Engineer: The target is a cold-shock DNA-binding domain protein from Aerococcus.

Target sequence: MYQGILKSYDEKRGYGFIQVLHPYFEKEVFIHRTALQAADYEKMLVNDLLAFEIAWGQRGPQAVNVQ

Starting nanobody, numbered sequentially along its chain: QVQLVESGGGSVQAGGSLRLSCAASGNTSTIRVMGWFRQAPGKEREGVAALLLASGKTYYADSVKGRFTVSLDNAKNTVYLQMNSLKPEDTALYYCAAYALDLSLPPGLQSLNDYWGQGTQVTVSA

Here is the predicted structure of the unmutated complex.
């Protein structure tokens, strides 16, 4: 289980990037709004603390199972 | 546009305590998150604790939970890390970090700029 800060978010496109805090991870992690609970889409702000797992896609690491 | 200065590091025997301080200056009203990272020789830098300024929510790495406490003095723009029950494995260079909102972005885009202190050494002997 990784933990990180939502460091950037594009509301129009519905994605952002997470700065990983712990454990160590060398890259910022992509997150699409569909990985969040639907009720939280419009309330999602940079500076949110997230817990998540990392899955690897063709575009690099992606946050999944976000809590 | 944000400067961070850490202090309070030093040497202590296992079981002891230290309190680290991180004073922020500059455009401090833009800061949204302050936290502590550490890096031991030959290891990667890792997050230790963080404080989300708006909500007051805190985060702790599992290895320090129950032993370390992060807190903020808003009047002084200073974040603290109280480190109790120190272990030799807590030996590291400790860095303060601040994540500050980029106010230059257009509506619908949000991003934090990160700022780092120079680090303060904590050494815990058996």
């Amino acid at each position: 289980m990784y933990q990180g800060i939502l460091k950037s978010y594009d509301e129009k496109r519905g994605y952002g990037f997470i700065q990983v805090l712990h454990p160590y991870f060398e890259k910022e992690v992509f997150i699409h709004r569909t990985a969040l609970q639907a009720a939280d889409y419009e309330k999602m702000l940079v500076n949110d603390l997230l817990a998540f797992e990392i899955a690897w896609g063709q575009r690099g690491p992606q946050a999944v199972n976000v809590q | 546009q944000v400067q961070l200065v850490e202090s309070g590091g030093g040497s202590v025997q296992a079981g002891g305590s230290l309190r680290l301080s991180c004073a922020a200056s500059g455009n401090t009203s833009t800061i949204r998150v302050m936290g502590w990272f550490r890096q031991a020789p030959g290891k990667e830098r890792e997050g230790v604790a963080a404080l989300l300024l708006a909500s007051g929510k805190t985060y702790y790495a599992d290895s320090v939970k129950g032993r370390f406490t992060v807190s903020l003095d808003n009047a002084k723009n200073t974040v603290y890390l109280q480190m109790n029950s120190l272990k030799p494995e807590d030996t590291a260079l400790y860095y303060c970090a601040a994540y500050a909102l980029d106010l230059s972005l257009p509506p619908g885009l949000q991003s934090l700029n990160d700022y780092w202190g120079q680090g303060t050494q904590v050494t815990v002997s058996a």

Analyst: Every structure and binding outcome here comes from computation rather than experiment.

Engineer: Is Tyr99→Gly + Ser111→Tyr, in the binder's CDR3 loop, likely to harm binding?

Analyst: Yes, likely very harmful. Tyr99 rests against target Ile5 and Gln19, while Ser111 only grazes target Lys7, Ser8 and Val46. The variant has no reliable bound arrangement. Removing the ring at 99 could leave a gap, and adding one at 111 could crowd the interface, but the pair doesn't separate these effects.

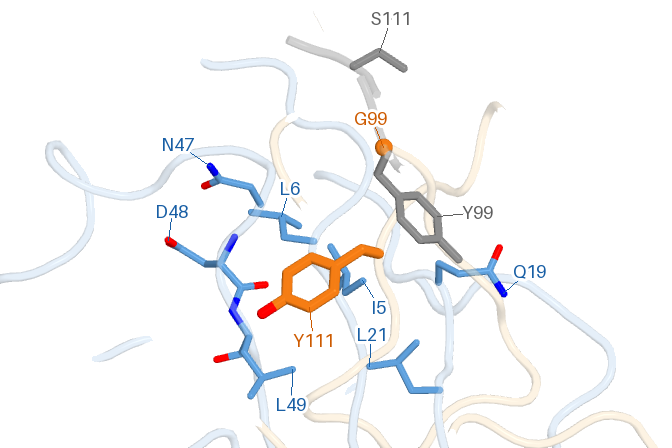
Tyr99→Gly + Ser111→Tyr overlaid on the earlier pose, with old side chains gray, new ones orange, and target residues including Ile5, Gln19 and Asn47 blue. Dashes in these pictures mark polar contacts in a single prediction; the text follows the consensus of the predictions, so the two can differ.

Engineer: Does Val33→Glu, in CDR1, impair binding?

Analyst: Yes, predicted binding is impaired. Valine touches target Ile5 and Asn47, whereas glutamate keeps only Ile5. Binder Leu52 also loses target Asp48, although binder Gln110 gains a hydrogen bond to the backbone of target Val46. Placing a charge against the nonpolar Ile5 may be the cost.

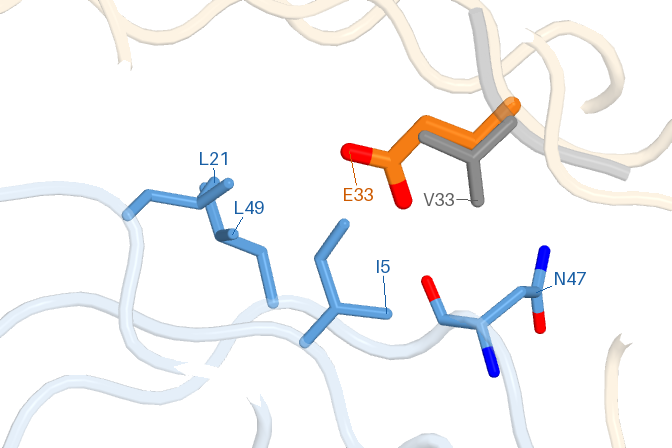
Val33→Glu beside target Ile5, Leu21, Asn47 and Leu49.

Engineer: Should Leu112→Trp, in CDR3, be considered a downgrade from the best design so far?

Analyst: Yes, a predicted downgrade. Leucine nestles against target Lys7, Val46 and Asn47, and its backbone hydrogen-bonds to that of Lys7. With tryptophan, the binder's placement becomes uncertain. The large indole ring may not fit while that backbone pairing holds.

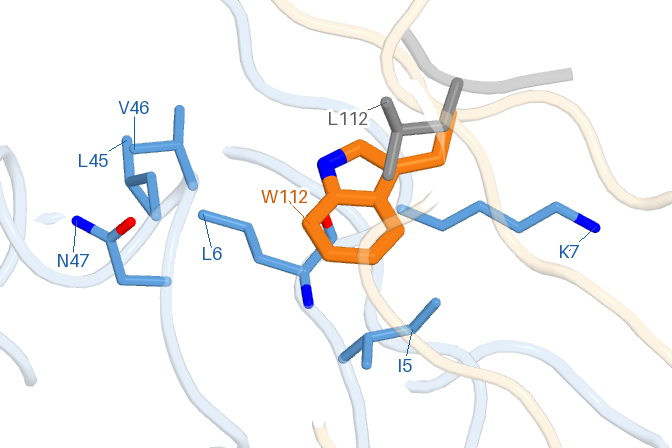
Leu112→Trp among target Lys7, Val46 and Asn47.

Engineer: What's the likely effect of Val33→Phe in CDR1?

Analyst: Likely no real change. Phenylalanine keeps valine's contacts with target Ile5 and Asn47 and also reaches Asp48. There seems to be room for a larger nonpolar side chain, but no reward for it, so valine stays.

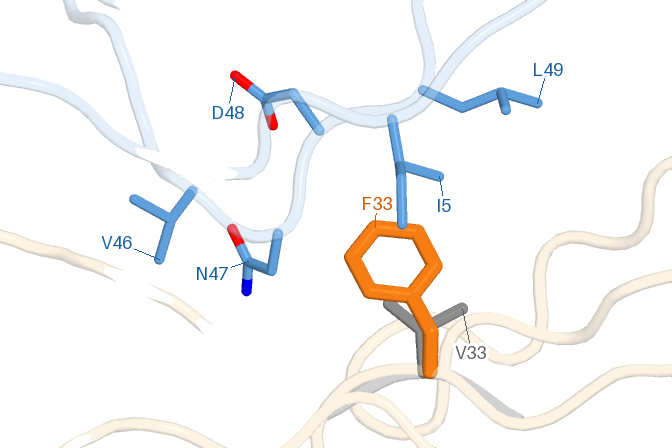
Val33→Phe with target Ile5, Asn47 and Asp48.

Engineer: Is Gly108→Asn + Leu112→Gln, both in CDR3, likely to be harmful?

Analyst: Yes, a large loss is predicted. Gly108 and Leu112 pair backbone to backbone with target Glu11 and Lys7 respectively, and the variant finds no convincing pose. Polar glutamine may be a poor replacement for leucine against target Val46, though a contribution from Asn108 can't be excluded.

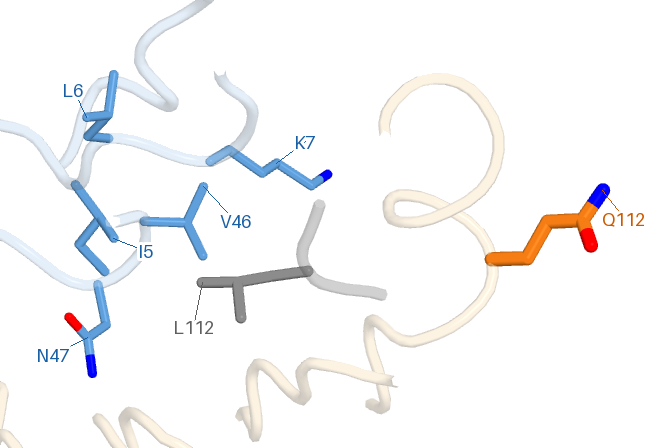
Leu112→Gln overlaid on the earlier pose, near target Lys7, Val46 and Asn47.

Engineer: Does Leu109→Ile, in CDR3, impair binding?

Analyst: No, predicted binding is left intact. Either isomer leans on target Asp10, and binder Ser111 now settles against target Ser8. Moving the side chain's branch point appears to matter little, and the substitution isn't kept.

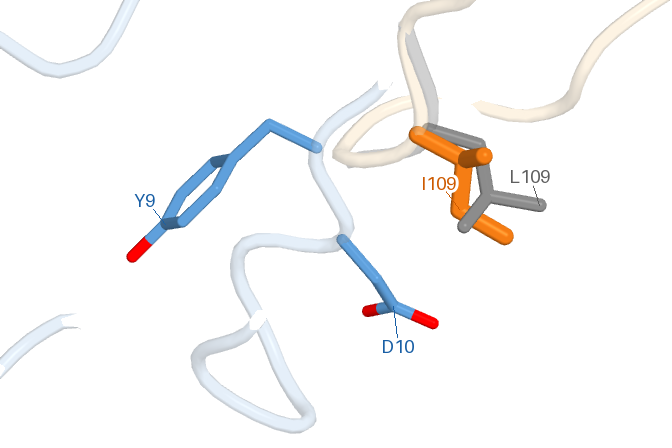
Leu109→Ile next to target Tyr9 and Asp10.

Engineer: Would Arg32→Tyr + Asp114→Tyr, in CDR1 and CDR3, count as a downgrade?

Analyst: Yes, a steep one in the predictions. Arg32 lies against target Asn47, and Asp114 forms a salt bridge with target Lys7. With both tyrosines, no dependable complex emerges. Losing the negative partner for Lys7 is a plausible cause, but neither substitution is tested alone.

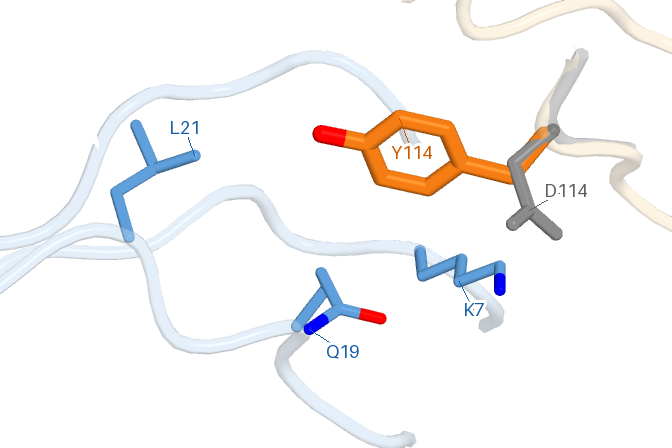
Asp114→Tyr overlaid on the earlier pose, with target Lys7, Gln19 and Leu21.

Engineer: What should we expect from Gly108→Glu + Gln110→Tyr in CDR3?

Analyst: Likely no real change. The backbone hydrogen bonds to target Glu11 and Tyr9 survive. Glu108 adds a salt bridge to target Lys12, and Tyr110 trades target Val46 for packing against Ser8 and Tyr9. Meanwhile binder Val33 loses target Asn47, and binder Leu112 loses target Val46. These changes may cancel, and the pair is left behind.

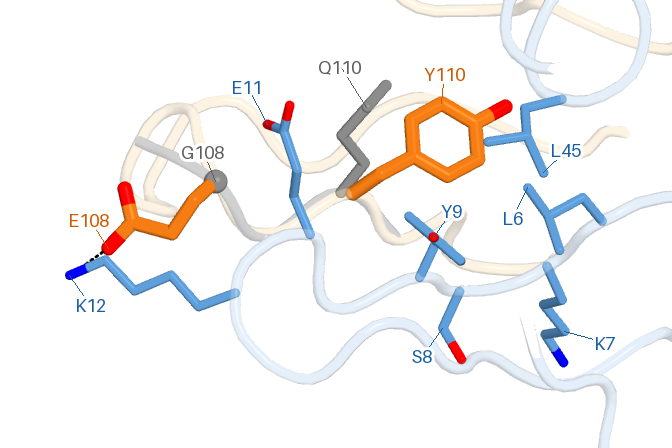
Gly108→Glu + Gln110→Tyr along target Ser8, Tyr9, Glu11 and Lys12.

Engineer: Is Gln110→Lys, in the same loop, likely to hurt?

Analyst: No, likely neutral. Lysine keeps the backbone bond to target Tyr9 and leaves Val46 for target Tyr41, Glu42 and Leu45, forming a salt bridge with Glu42. Contacts rearrange elsewhere, and binder Gly47 loses its backbone bond to target Leu21. A new charge pair need not improve the whole interface, and glutamine stays.

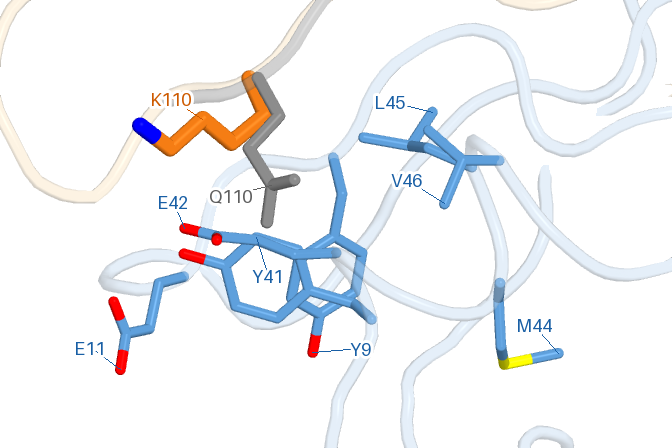
Gln110→Lys with target Tyr9, Tyr41, Glu42 and Leu45.

Engineer: Does Leu52→Arg + Leu101→Thr, in CDR2 and CDR3, impair binding?

Analyst: Yes, modelled binding weakens. Leu52 sits against target Asp48 and Leu49, while arginine forms a salt bridge with Asp48 and reaches target Tyr41. Thr101 turns a faint contact with target Val46 into a hydrogen bond to its backbone. However, the binder shifts, and its Arg32 and Val33 lose target Asn47. That displacement may outweigh the new bonds.

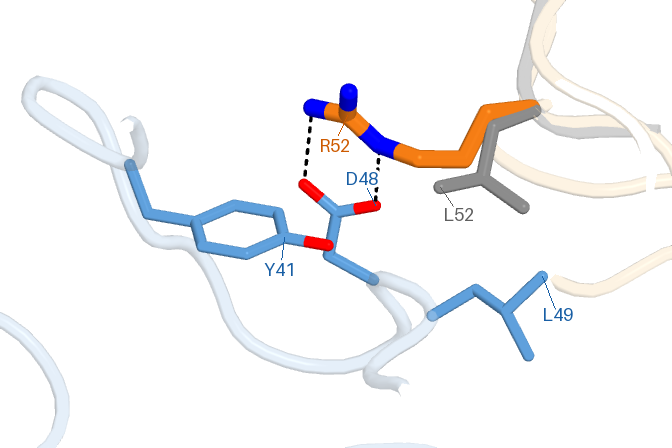
Leu52→Arg near target Tyr41, Asp48 and Leu49, with the old binder overlaid on the new pose.

Engineer: Should Leu109→Phe, in CDR3, be considered a downgrade?

Analyst: No, essentially a lateral move in the predictions. Phenylalanine rests on target Asp10 just as leucine does, while binder Val33 loses target Ile5 and binder Leu52 loses target Asp48. The ring finds no new partner and isn't kept.

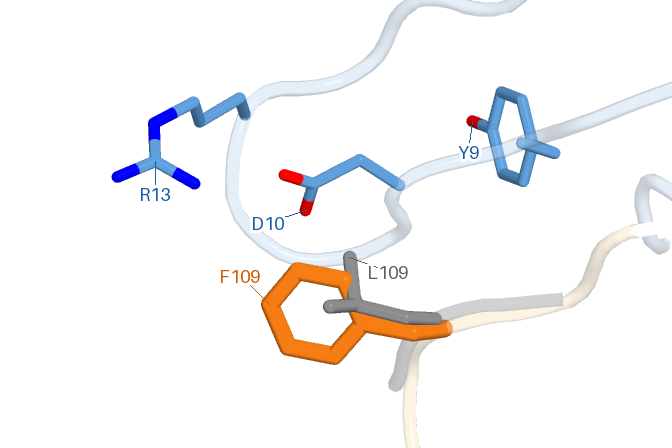
Leu109→Phe near target Tyr9, Asp10 and Arg13.

Engineer: What's the likely effect of Tyr59→Asp + Leu109→Val, in CDR2 and CDR3?

Analyst: A predicted gain in binding, and both substitutions carry forward. Tyr59 touches target Gln3, Leu21 and Leu49. Aspartate gives up Leu21 but hydrogen-bonds to target His22, which also gains a bond to the backbone of binder Tyr60. Val109 only skims target Tyr9 and Asp10. A short hydrogen-bond acceptor may suit the histidine, though this pair alone can't assign the credit.

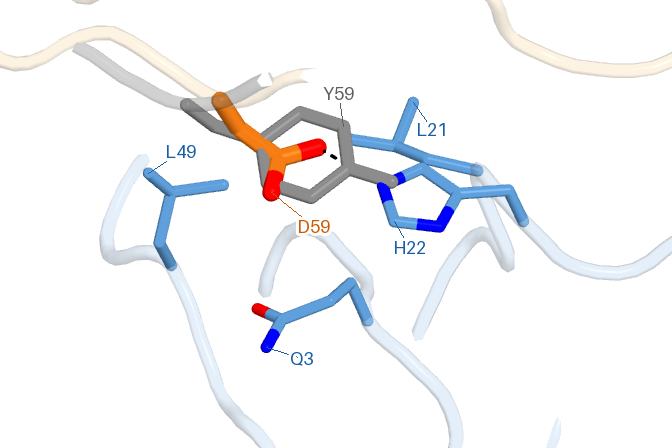
Tyr59→Asp with target Gln3, Leu21, His22 and Leu49.

Engineer: Is Leu101→Trp + Val109→Arg, both in CDR3, likely to be harmful?

Analyst: Yes, likely harmful. Both larger side chains firm up light contacts, Trp101 with target Val46 and Arg109 with target Asp10, though no salt bridge forms there. Elsewhere, binder Gly47 loses its backbone bond to target Leu21, and binder Asp59 loses target Gln3. The added bulk may strain the fit across the interface.

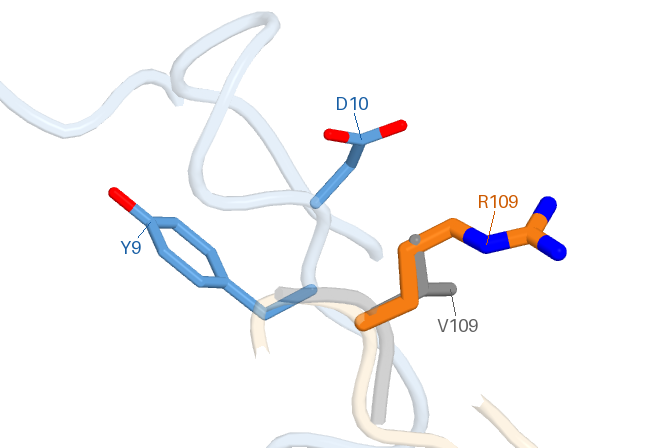
Val109→Arg beside target Tyr9 and Asp10.

Engineer: Does Asp59→Tyr + Gln110→Ser, in CDR2 and CDR3, impair binding?

Analyst: Yes, computed binding is impaired. Tyrosine regains target Leu21, but the hydrogen bonds from binder positions 59 and 60 to target His22 disappear. Ser110 keeps the backbone bond to target Tyr9 and the contact with Val46, losing only Leu45. The missing histidine bonds look like the main cost, although serine could share it.

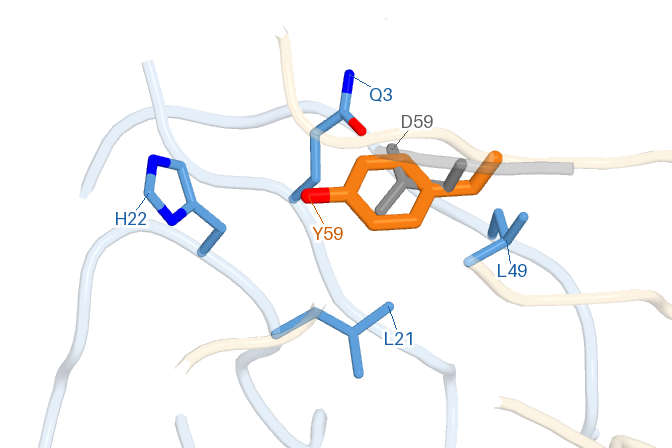
Asp59→Tyr near target Gln3, Leu21, His22 and Leu49.

Engineer: Is Thr58→Trp + Gly108→Lys, in CDR2 and CDR3, a downgrade from the best design so far?

Analyst: Yes, a predicted downgrade. Thr58 just brushes target Leu49, and tryptophan makes no lasting contact with the target. Lys108 retains the backbone bond to target Glu11 and also lies against that residue. These contacts don't explain the loss.

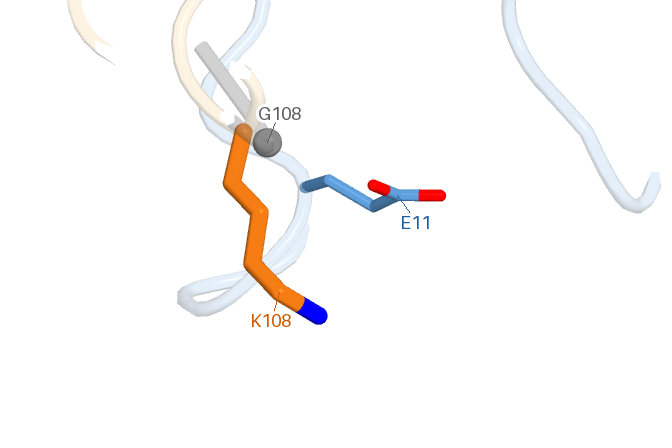
Gly108→Lys next to target Glu11.

Engineer: What's the likely effect of Asp59→Tyr alone?

Analyst: A predicted loss in binding. Tyrosine again exchanges target His22 for Leu21, and the backbone bond from binder Tyr60 goes too. A new bond from binder Glu46 to that histidine apparently doesn't compensate. Because binder Val109 stays in place, this variant isolates position 59 and supports aspartate as the source of the earlier gain.

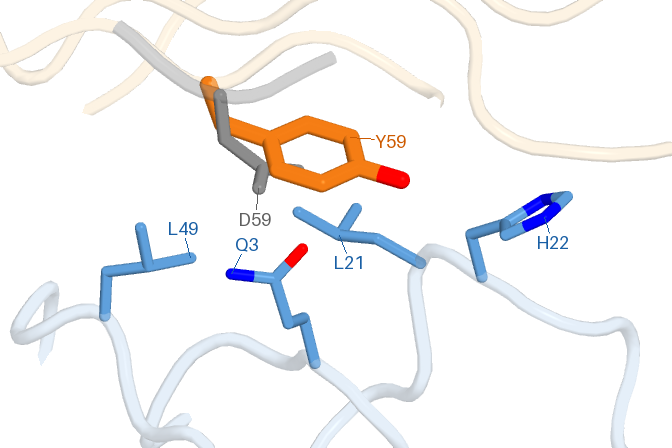
Asp59→Tyr among target Gln3, Leu21, His22 and Leu49.

Engineer: Is Tyr99→Pro, in CDR3, likely to harm binding?

Analyst: Yes, severe harm is predicted. In the best design so far, Tyr99 spans target Ile5, Lys7 and Gln19. With proline, the binder can't be placed reliably. Proline lacks the broad aromatic face and constrains the backbone. Together with the earlier glycine variant, this suggests the tyrosine is an anchor.

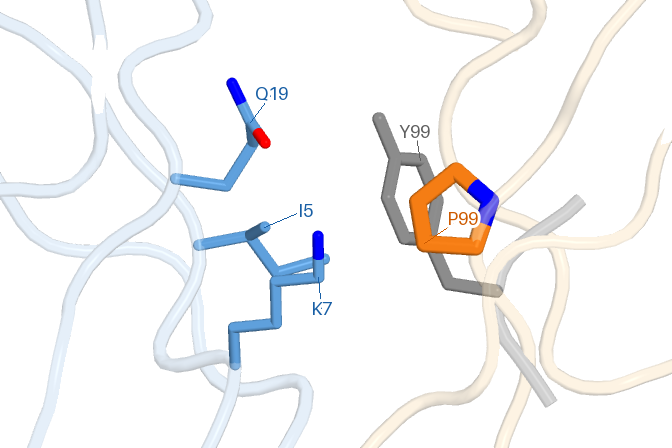
Tyr99→Pro with target Ile5, Lys7 and Gln19.

Engineer: Does Leu52→Glu, in CDR2, impair binding?

Analyst: No, it improves predicted binding and carries forward. Leucine simply rests against target Asp48 and Leu49. Glutamate hydrogen-bonds to the backbone of both and still touches Leu49. Binder Arg32 and Val33 move from target Asn47 to Asp48, with Arg32 forming a salt bridge and Val33 also leaving target Ile5. Glu52 sits near the like charge of Asp48, but the backbone bonds and the arginine may offset that repulsion.

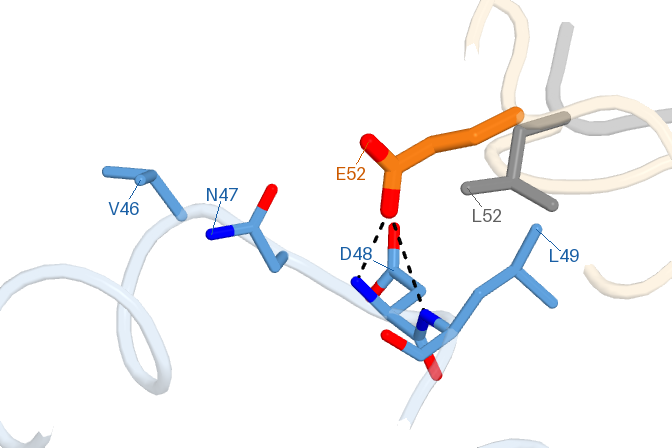
Leu52→Glu beside target Asn47, Asp48 and Leu49.

Engineer: Should Glu52→Thr, at the same position, be considered a downgrade?

Analyst: Yes, a large predicted downgrade. Threonine still touches target Leu49 but makes neither backbone hydrogen bond. Binder Arg32 loses its salt bridge to target Asp48, and binder Lys57 forms one instead. Threonine is probably too short to reach the backbone as glutamate does, which seems to matter more than relieving the repulsion. Glutamate stays.

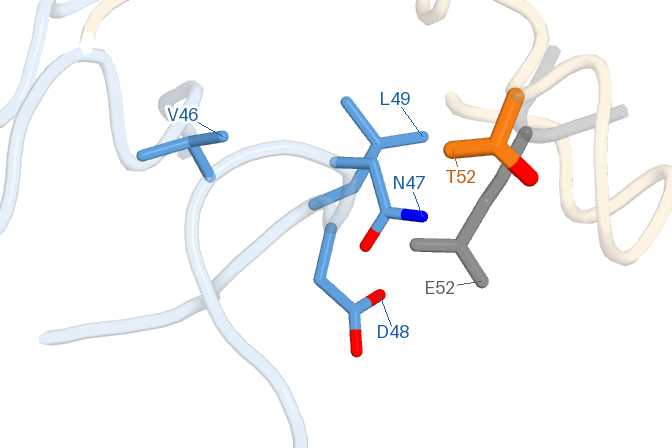
Glu52→Thr near target Asn47, Asp48 and Leu49.

Engineer: Which design is best overall?

Analyst: The one carrying Leu52→Glu + Tyr59→Asp + Leu109→Val. Its predicted binding is far better than that of the starting design, with moderate confidence in the modelled interface.

Final sequence: QVQLVESGGGSVQAGGSLRLSCAASGNTSTIRVMGWFRQAPGKEREGVAALELASGKTDYADSVKGRFTVSLDNAKNTVYLQMNSLKPEDTALYYCAAYALDLSLPPGVQSLNDYWGQGTQVTVSA

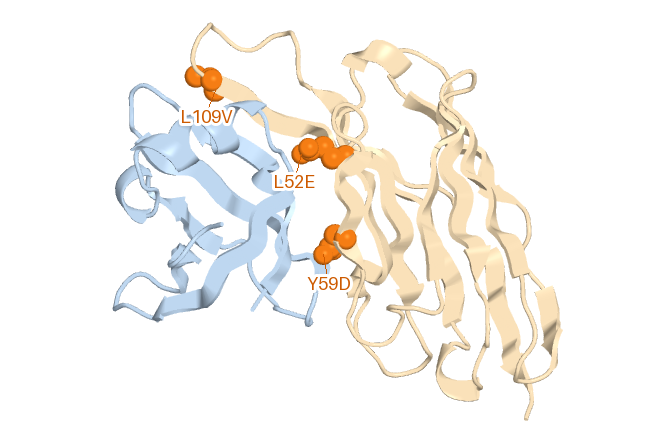
The whole final complex, with the target pale blue, the binder pale orange, and the changed side chains Glu52, Asp59 and Val109 as orange spheres.

Engineer: What does this target want from a binder?

Analyst: The predictions favor two acidic hydrogen-bond acceptors in CDR2: glutamate at 52 to reach the backbone of target Asp48 and Leu49, and aspartate at 59 for target His22. They also favor keeping the binder's aromatic Tyr99 against target Ile5, Lys7 and Gln19, and its medium-sized, nonpolar Leu112. Binder positions 108, 110 and 112 pair their backbones with target Glu11, Tyr9 and Lys7, while binder Arg32 and Asp114 supply opposite charges for target Asp48 and Lys7.

Binder positions 109 and 110 tolerate several side chains, and 33 accepts a larger nonpolar one. The predictions argue against glutamate at 33, threonine at 52, tyrosine at 59, tryptophan at 112 and losing the aromatic ring at 99. They also give no reward for extra bulk or a new salt bridge when it comes with a shifted binder or a broken backbone hydrogen bond.